# Shaping a nanobody interface against formate hydrogenlyase

The target is a protein, or possibly one domain of a protein, from the formate hydrogenlyase system of Enterobacteriaceae.

Target sequence: MTNIATSLEEKSLLIFNHLNKMDKFWNTYSMELITQITASERMYHHQIQPSEKGRLSISVFSGVNIHIIRSSMFGEVQIQFEVESEALGRIELPPACIDVHGNLDRCIPVQDKTGVFTHYLERLQVVYDTLLALSAEKA

The site spans strands, loops and a helical face. The strands carry Glu82 and the stretch from Leu88 to Glu92, which leads into a loop containing Leu93, Pro94 and Pro95. The helical face runs from Glu122 to Leu134.

The binder is a nanobody (VHH), numbered sequentially along its chain rather than by an antibody scheme.

Starting sequence: QLQLVESGGGLVQAGGSLRLSCTASGSAFQMGWFRQGPGKEREFVASISVRRGRTYYVDSVKGRFTISRDNAKNTLYLQMNSLKSEDTAVYYCAALSFDGGRGSAHWGKGTRVTVSS

The two are predicted to dock like this:
Amino acid sequence: MTNIATSLEEKSLLIFNHLNKMDKFWNTYSMELITQITASERMYHHQIQPSEKGRLSISVFSGVNIHIIRSSMFGEVQIQFEVESEALGRIELPPACIDVHGNLDRCIPVQDKTGVFTHYLERLQVVYDTLLALSAEKA
Amino acid sequence: QLQLVESGGGLVQAGGSLRLSCTASGSAFQMGWFRQGPGKEREFVASISVRRGRTYYVDSVKGRFTISRDNAKNTLYLQMNSLKSEDTAVYYCAALSFDGGRGSAHWGKGTRVTVSS
């Protein structure tokens, strides 16, 4: 940064505008996932569940819960993916981020509906692979 | 393909201890232990996340078993204390990897633990 000094009032506005922008990116991302998960419930056996602000909760086969959690207040949107079930234990899936330009993992615009959903499905794949490996037949 | 090699199983008296080891040939984002007792389904025992080192346990082993990982040796451990006959099982090391947009689960061949009374 070549311009060093700003007033406290100007800094407050810059921070506020950054937070609002990042909230909008999170909302776009999360609403798109809600829409596509709801539209594909029968195909993937996943269903949106009630959850608190900054979190998406998804039930898979009524026995596995996936939580998509915004884990940062400032900076880039940091996203944690946590899996919880008696069958699988607890699994911490690879995290993601949405940068200041609105790109999920630097390469998927949050407005790219197919890209955002595919990003989620890649993580769901791990859950399905683990469930299959726990069947009576060994992998 | 990620390979997992378990060791450390054996015969132990109730109240005794064993330490299981599992060496991985590649990277994983989550590792854990499952067990399968005689005539039972494979069940979750404990897991650890590689990035943050967070641990999770099934209630029946909480306080008795400790999962840990040595990053330098790429080795997962399960310290099993205060063993009970109900802990008798084949213990499997598991690892989850994420490569090229695909997740996969990998399993070791298992190591047998027998707890005698």
């Amino acid at each position: 940064m070549t311009n060093i000094a700003t007033s406290l009032e100007e800094k407050s506005l810059l921070i506020f505008n950054h937070l609002n922008k990042m909230d909008k990116f999170w909302n776009t991302y999360s609403m798109e996932l809600i829409t596509q998960i709801t539209a594909s419930e029968r195909m993937y056996h996943h269903q949106i569940q009630p959850s608190e602000k900054g979190r998406l909760s998804i039930s898979v086969f009524s026995g596995v819960n996936i939580h998509i959690i915004r884990s940062s207040m400032f900076g880039e949107v940091q996203i944690q993916f946590e899996v919880e079930s008696e069958a699988l234990g607890r699994i911490e899936l690879p995290p993601a981020c949405i940068d200041v330009h609105g790109n999920l993992d630097r390469c998927i615009p949050v407005q790219d509906k197919t890209g955002v959903f595919t990003h989620y499905l890649e993580r769901l794949q791990v859950v399905y692979d683990t469930l299959l490996a726990l069947s009576a037949e060994k992998a | 393909q990620l390979q997992l090699v378990e060791s450390g199983g054996g015969l132990v008296q109730a109240g005794g201890s064993l330490r299981l080891s599992c060496t991985a040939s590649g990277s994983a984002f989550q590792m854990g232990w499952f067990r399968q007792g005689p005539g039972k389904e494979r069940e979750f025992v404990a897991s650890i996340s590689v990035r943050r080192g967070r641990t999770y346990y099934v209630d029946s082993v909480k306080g008795r078993f400790t999962i840990s990982r040595d990053n330098a040796k790429n080795t997962l451990y399960l310290q099993m204390n205060s063993l009970k006959s109900e802990d008798t099982a084949v213990y499997y090391c598991a690892a989850l990897s994420f490569d090229g947009g695909r997740g996969s689960a990998h399993w070791g061949k298992g190591t047998r633990v027998t707890v005698s009374s």

Each step mutates the reference, meaning the best design so far, and is compared with it. All structures and outcomes come from computation, not from experiment.

## Aromatic side chains and the target strand

Step 1 combines Tyr56Thr with Phe98Trp and is predicted to be beneficial. Binder Tyr56 lies against target Arg90, whereas the smaller threonine touches Gly89 as well. Binder Trp98 occupies the same target patch as the phenylalanine, formed by Pro94, Glu122, Arg123 and Val126, and its larger ring may cover it more fully. Elsewhere, binder Phe29 loses touch with target Val126, and binder Arg54 approaches the like charge of target Arg90. Neither mutation can be credited alone, and both enter the reference.

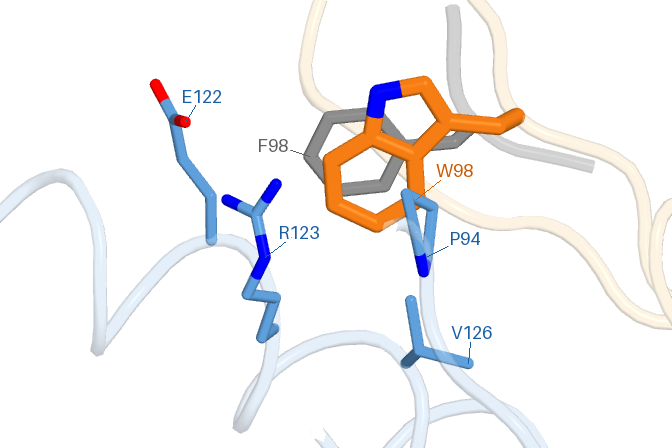
Phe98Trp is shown beside target Pro94, Glu122, Arg123 and Val126, with the old side chain gray, the new one orange and the target residues blue. Throughout, dashed lines are the polar contacts of just the one model drawn; a bond that most other predictions lack is treated as absent in the text.

In step 2, Gln30Arg with Arg52Tyr is predicted to be severely damaging. In the reference, binder Gln30 hydrogen-bonds to the backbone of target Arg90 and Glu92 and rests on Ile91, while binder Arg52 forms salt bridges with target Glu82 and Glu92. The variant cannot be placed reliably. A glutamine amide both donates and accepts hydrogen bonds, which suits an exposed strand backbone; arginine cannot copy this pattern, though the tyrosine may share the blame.

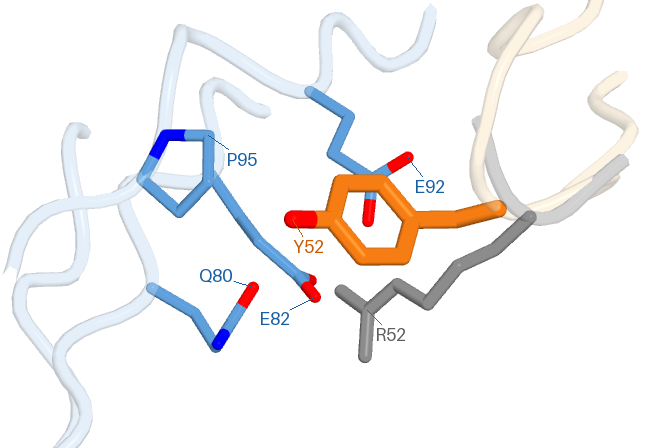
Arg52Tyr, laid onto the reference pose, is shown with target Gln80, Glu82, Glu92 and Pro95.

## Around the target's proline loop

Step 3, Arg51Tyr, is predicted to bind worse. Binder Arg51 hydrogen-bonds to target Gln80, pairs with the charge of Glu92 and leans on Pro95. Tyrosine lies against Glu92, Pro94 and Pro95, and binder Arg52 takes over the bond to Gln80. The added packing apparently does not repay the loss of a positive charge near this acidic surface.

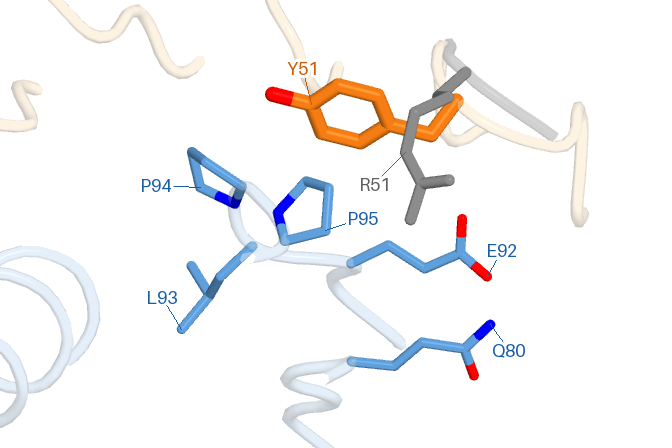
Arg51Tyr is shown with target Gln80, Glu92, Pro94 and Pro95.

Arg51His, in step 4, is also predicted to be harmful. Histidine is shorter than arginine and mostly uncharged, and it keeps no lasting hold on the target. Binder Arg54 gains packing and a salt bridge with target Glu92, but this seems insufficient compensation.

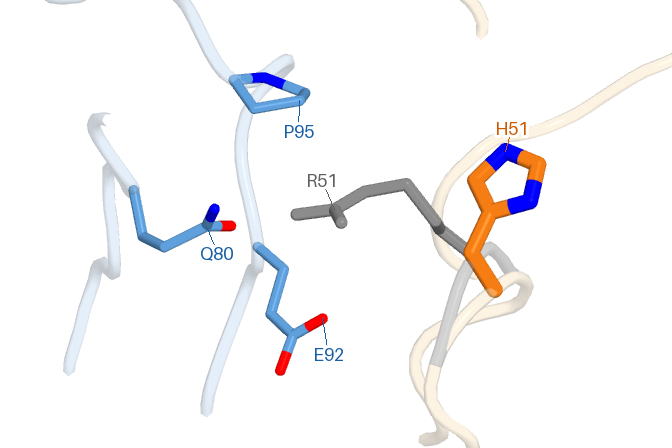
Arg51His is shown with target Gln80, Glu92 and Pro95.

Step 5 introduces Phe29Tyr and is far inferior by the score. Either ring sits against target Glu92, Leu93 and Pro94, but in the variant binder Arg51 and Arg52 lose their salt bridges to Glu92 while binder Arg54 gains one. The added hydroxyl may fit poorly here and disturb the neighboring charge pairs.

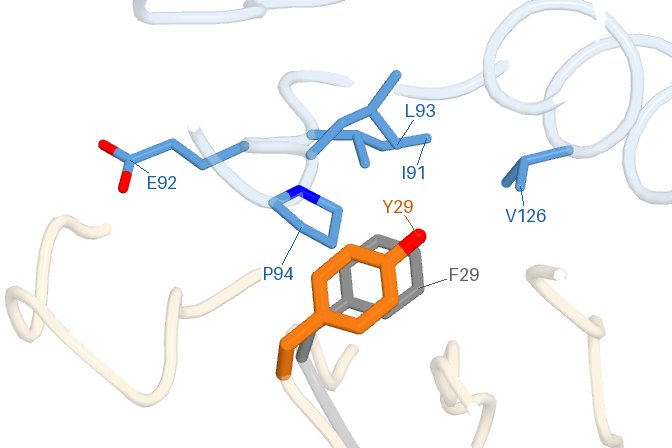
Phe29Tyr is shown among target Ile91, Glu92, Leu93, Pro94 and Val126.

Step 6 pairs Phe29Trp with Trp98Ala and is predicted to be strongly deleterious. In the reference, both binder rings touch target Pro94; the variant has no dependable bound arrangement. Tryptophan may crowd position 29, and alanine probably leaves the helical patch uncovered, but these effects cannot be separated.

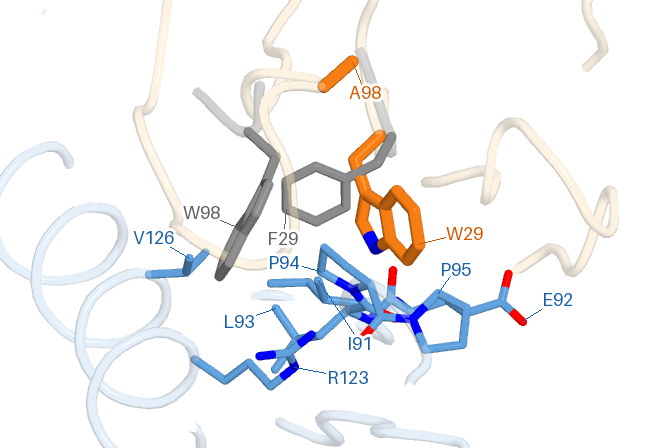
Phe29Trp and Trp98Ala, overlaid on the reference pose, are shown with target Glu92, Leu93, Pro94, Arg123 and Val126.

## Along the strand at target Ile91 and Glu92

In step 7, Leu96Glu with Arg102His is predicted to bind much worse. Binder Leu96 nestles against target Ile91 and Thr130, whereas binder Arg102 only grazes target Gln125. No trustworthy complex emerges. The likelier cause is the glutamate, since burying a charge against a nonpolar side chain is costly.

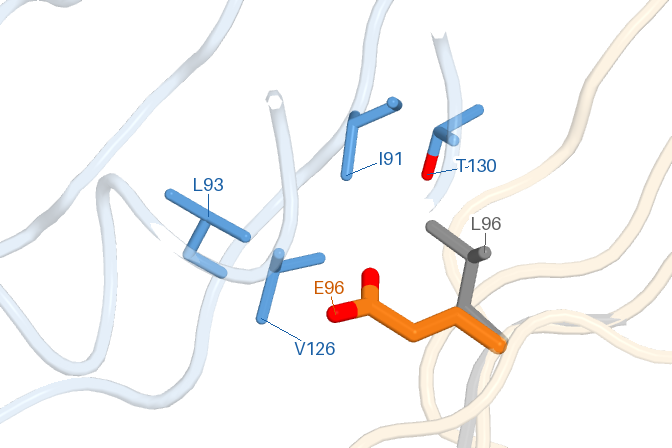
Leu96Glu, laid onto the reference pose, is shown with target Ile91, Leu93, Val126 and Thr130.

Ser47Arg and Ser49Asn make up step 8, which is predicted to be very harmful. Binder Ser47 hydrogen-bonds to the backbone of target Arg90, and binder Ser49 sits against target Glu92 and hydrogen-bonds to it. The variant's placement is uncertain. Serine forms such bonds at close range, so longer side chains may hold the surfaces apart.

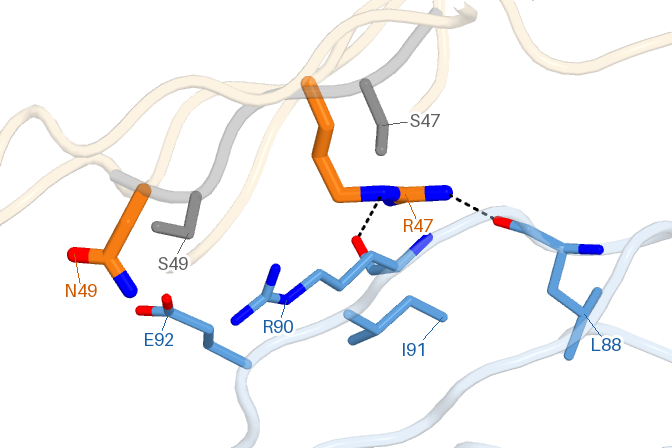
Ser47Arg and Ser49Asn are shown with target Leu88, Arg90, Ile91 and Glu92.

Step 9 tests Ser49Met alone, and it is predicted to be highly damaging. Methionine lacks the hydroxyl that bonds to target Glu92 and needs more room, and no convincing binding mode is found. Changing this serine is thus enough to unsettle the modelled complex.

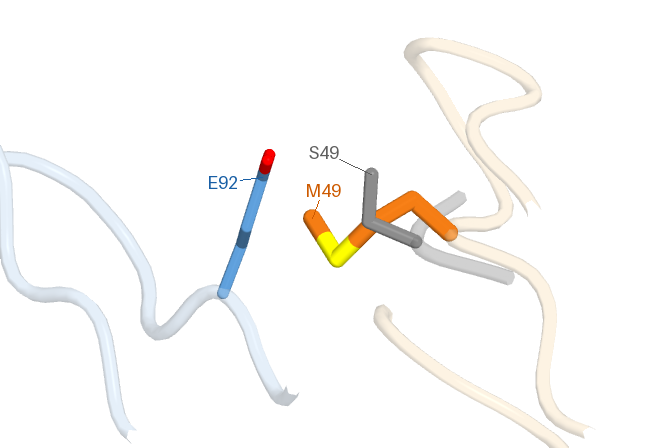
Ser49Met is shown beside target Glu92.

Step 10, Ser47Glu with Arg52Leu, is far inferior by the score. The pair removes the hydroxyl that bonds to the target Arg90 backbone and the charge that pairs with target Glu82 and Glu92, leaving the binder without a well-defined position. Making the binder more negative near these glutamates may add to the cost.

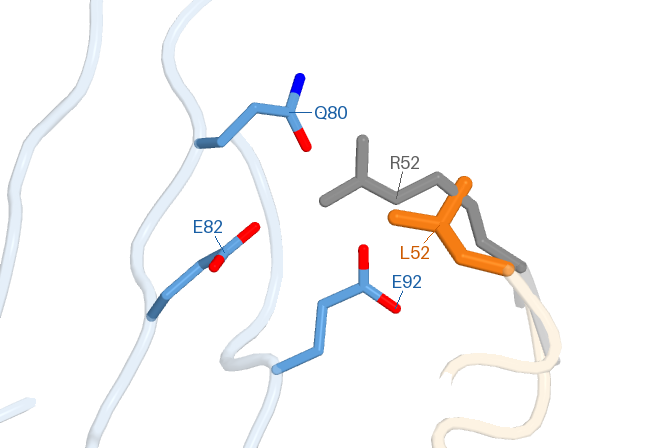
Arg52Leu, overlaid on the reference pose, is shown with target Gln80, Glu82 and Glu92.

## The charged patch at target Glu82, Arg90 and Glu92

In step 11, Thr56Gln is predicted to be deleterious. Glutamine retains the threonine's contacts with target Gly89 and Arg90 and adds a hydrogen bond to the Arg90 backbone. The contacts do not explain the loss, a reminder that an extra hydrogen bond need not improve a design.

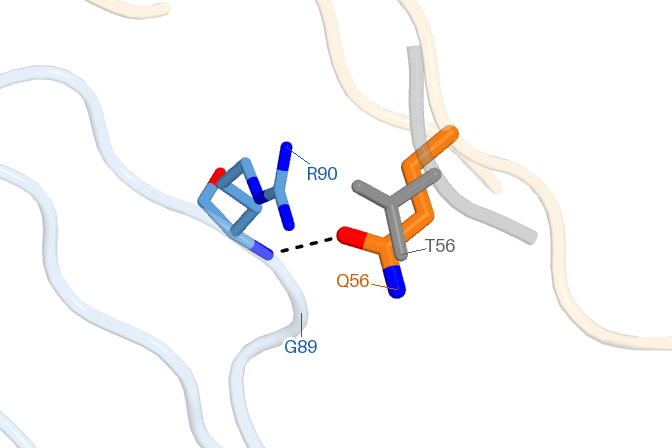
Thr56Gln is shown with target Gly89 and Arg90.

Step 12 combines Arg51Ile with Arg54Lys and is predicted to bind worse. Isoleucine gives up the polar links to target Gln80 and Glu92 and merely brushes Pro95. Lysine preserves the salt bridge to target Glu82 and now rests against the similarly charged Arg90, while binder Thr56 loses contact with target Gly89. The result fits the earlier losses at position 51, although the lysine may contribute.

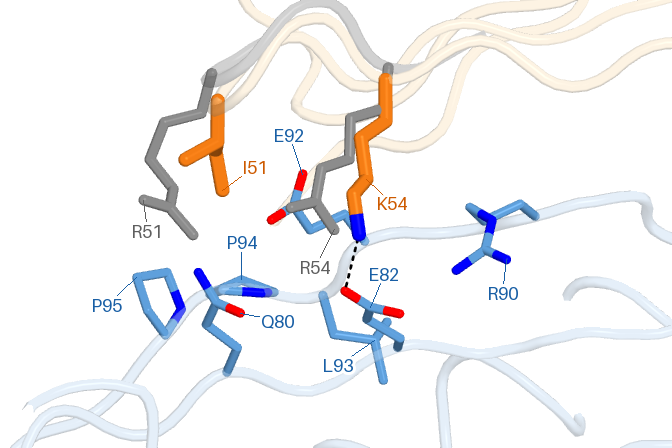
Arg51Ile and Arg54Lys are shown with target Gln80, Glu82, Arg90, Glu92 and Pro95.

Arg51Tyr returns with Arg52Thr in step 13, and the pair is predicted to be harmful. The tyrosine touches only target Pro95, and the threonine replaces the salt bridges of Arg52 with a hydrogen bond to target Glu92. Binder Arg54 gains a salt bridge to Glu92, and binder Thr56 again loses target Gly89. Because Arg51Tyr is unfavorable by itself, this says little about the threonine.

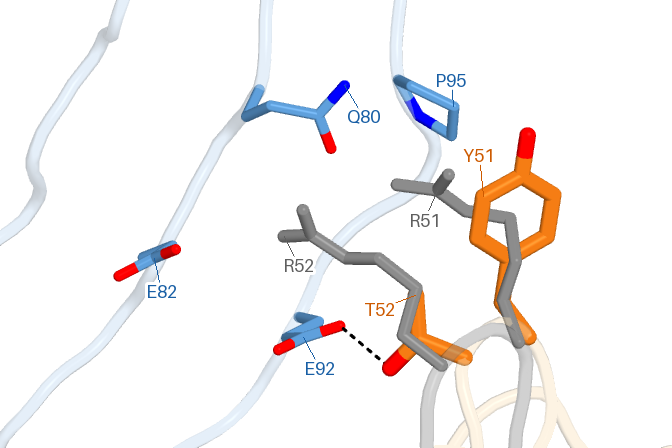
Arg51Tyr and Arg52Thr are shown with target Gln80, Glu82, Glu92 and Pro95.

Step 14 tests Arg52Ser alone, and it is predicted to be advantageous. Serine exchanges the salt bridges to target Glu82 and Glu92 for a hydrogen bond to Glu92, which does not by itself explain the gain. One possibility is that binder Arg51, Arg52 and Arg54 compete for the same glutamates, and a small polar residue relieves the crowding. Ser52 joins the reference.

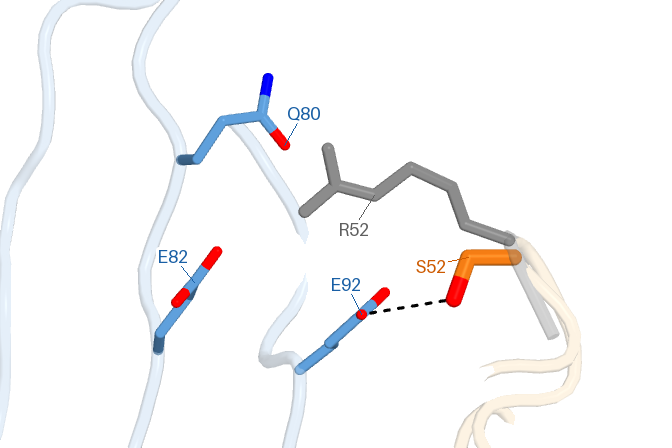
Arg52Ser is shown with target Gln80, Glu82 and Glu92.

## The helical face and the adjoining strand

Step 15, Arg102Lys with Ala105Val, is predicted to be helpful. Neither residue at binder position 102 makes a persistent target contact. Binder Ala105 scarcely reaches target Asp129 and Thr130, whereas valine settles against Asp129. This closer fit is a plausible source of the gain, though it is not tested separately. Both mutations are carried forward.

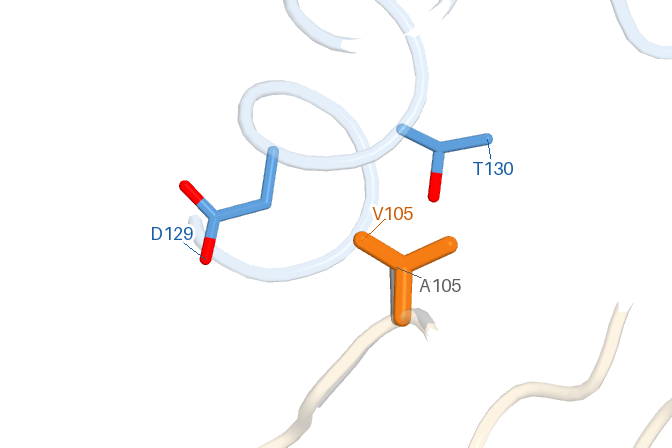
Ala105Val is shown with target Asp129 and Thr130.

In step 16, Ser49Phe is predicted to be strongly deleterious. The ring cannot supply the serine's hydrogen bond to target Glu92, and the binder finds no reliable placement. As with methionine, and with asparagine in its paired step, the side chain may simply be too large.

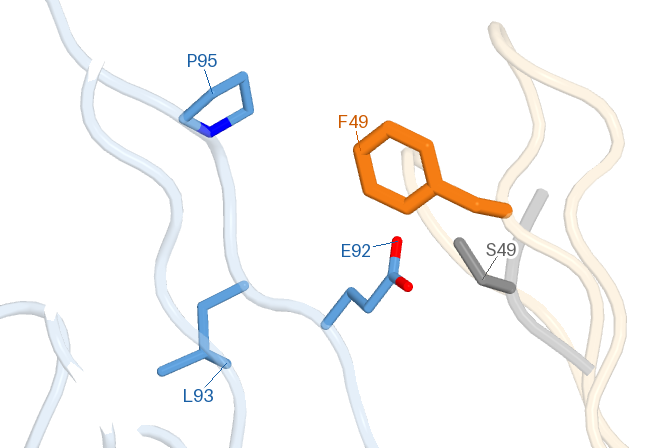
Ser49Phe is shown with target Glu92, Leu93 and Pro95.

Step 17 pairs Leu96Asp with Ser104Thr and is predicted to bind far worse. In the reference, binder Leu96 lies on target Ile91, while binder Ser104 only skims target Val126. The variant's bound geometry is unresolved. As in step 7, an acid at a hydrophobic contact is the probable cause, although a second mutation accompanies it each time.

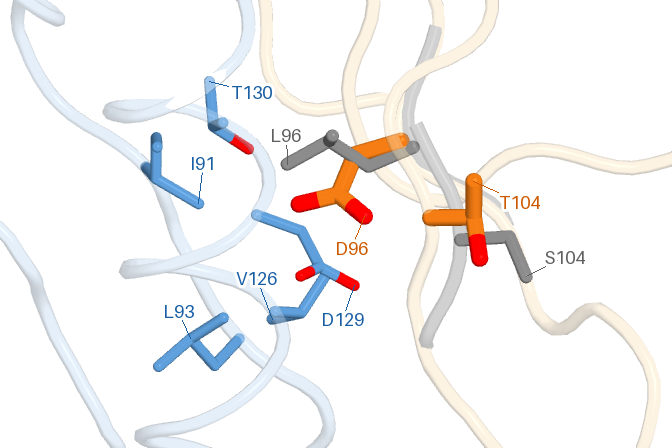
Leu96Asp and Ser104Thr, laid onto the reference pose, are shown with target Ile91, Leu93, Val126, Asp129 and Thr130.

## The whole interface

The best design is the reference established in step 15. It carries Arg52Ser, Tyr56Thr, Phe98Trp, Arg102Lys and Ala105Val, is far superior to the start by the score, and has a confidently predicted interface.

Final sequence: QLQLVESGGGLVQAGGSLRLSCTASGSAFQMGWFRQGPGKEREFVASISVRSGRTTYVDSVKGRFTISRDNAKNTLYLQMNSLKSEDTAVYYCAALSWDGGKGSVHWGKGTRVTVSS

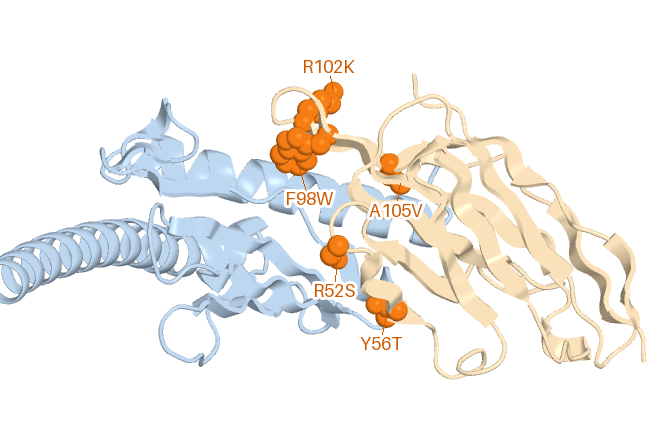
The whole final complex is shown with the target pale blue, the binder pale orange and the side chains that differ from the start as orange spheres.

The predictions favor a binder that meets the target strand with compact polar groups: Gln30 and Ser47 bond to its backbone, Ser49 and Ser52 bond to target Glu92, and Thr56 lies over target Gly89 and Arg90. Positive charge is favored selectively. Binder Arg54 pairs with target Glu82 and Glu92, and binder Arg51 outperforms every replacement tried, although in the final model it only rests on target Pro95. At position 52, serine is preferred to arginine.

Around this polar center, the favored design uses nonpolar side chains. Binder Phe29 and Trp98 flank target Pro94, binder Leu96 covers target Ile91, and binder Val105 reaches target Asp129. Binder Phe44 on target Leu88 and Gly89, and binder Phe34 and Trp107 on target Leu134, complete the surface but are untested. The predictions argue against enlarging Ser49, adding a hydroxyl to Phe29 or lengthening Thr56 to glutamine. On the weaker evidence of paired mutations, they also disfavor acids at position 96 and long, charged side chains at positions 30 and 47.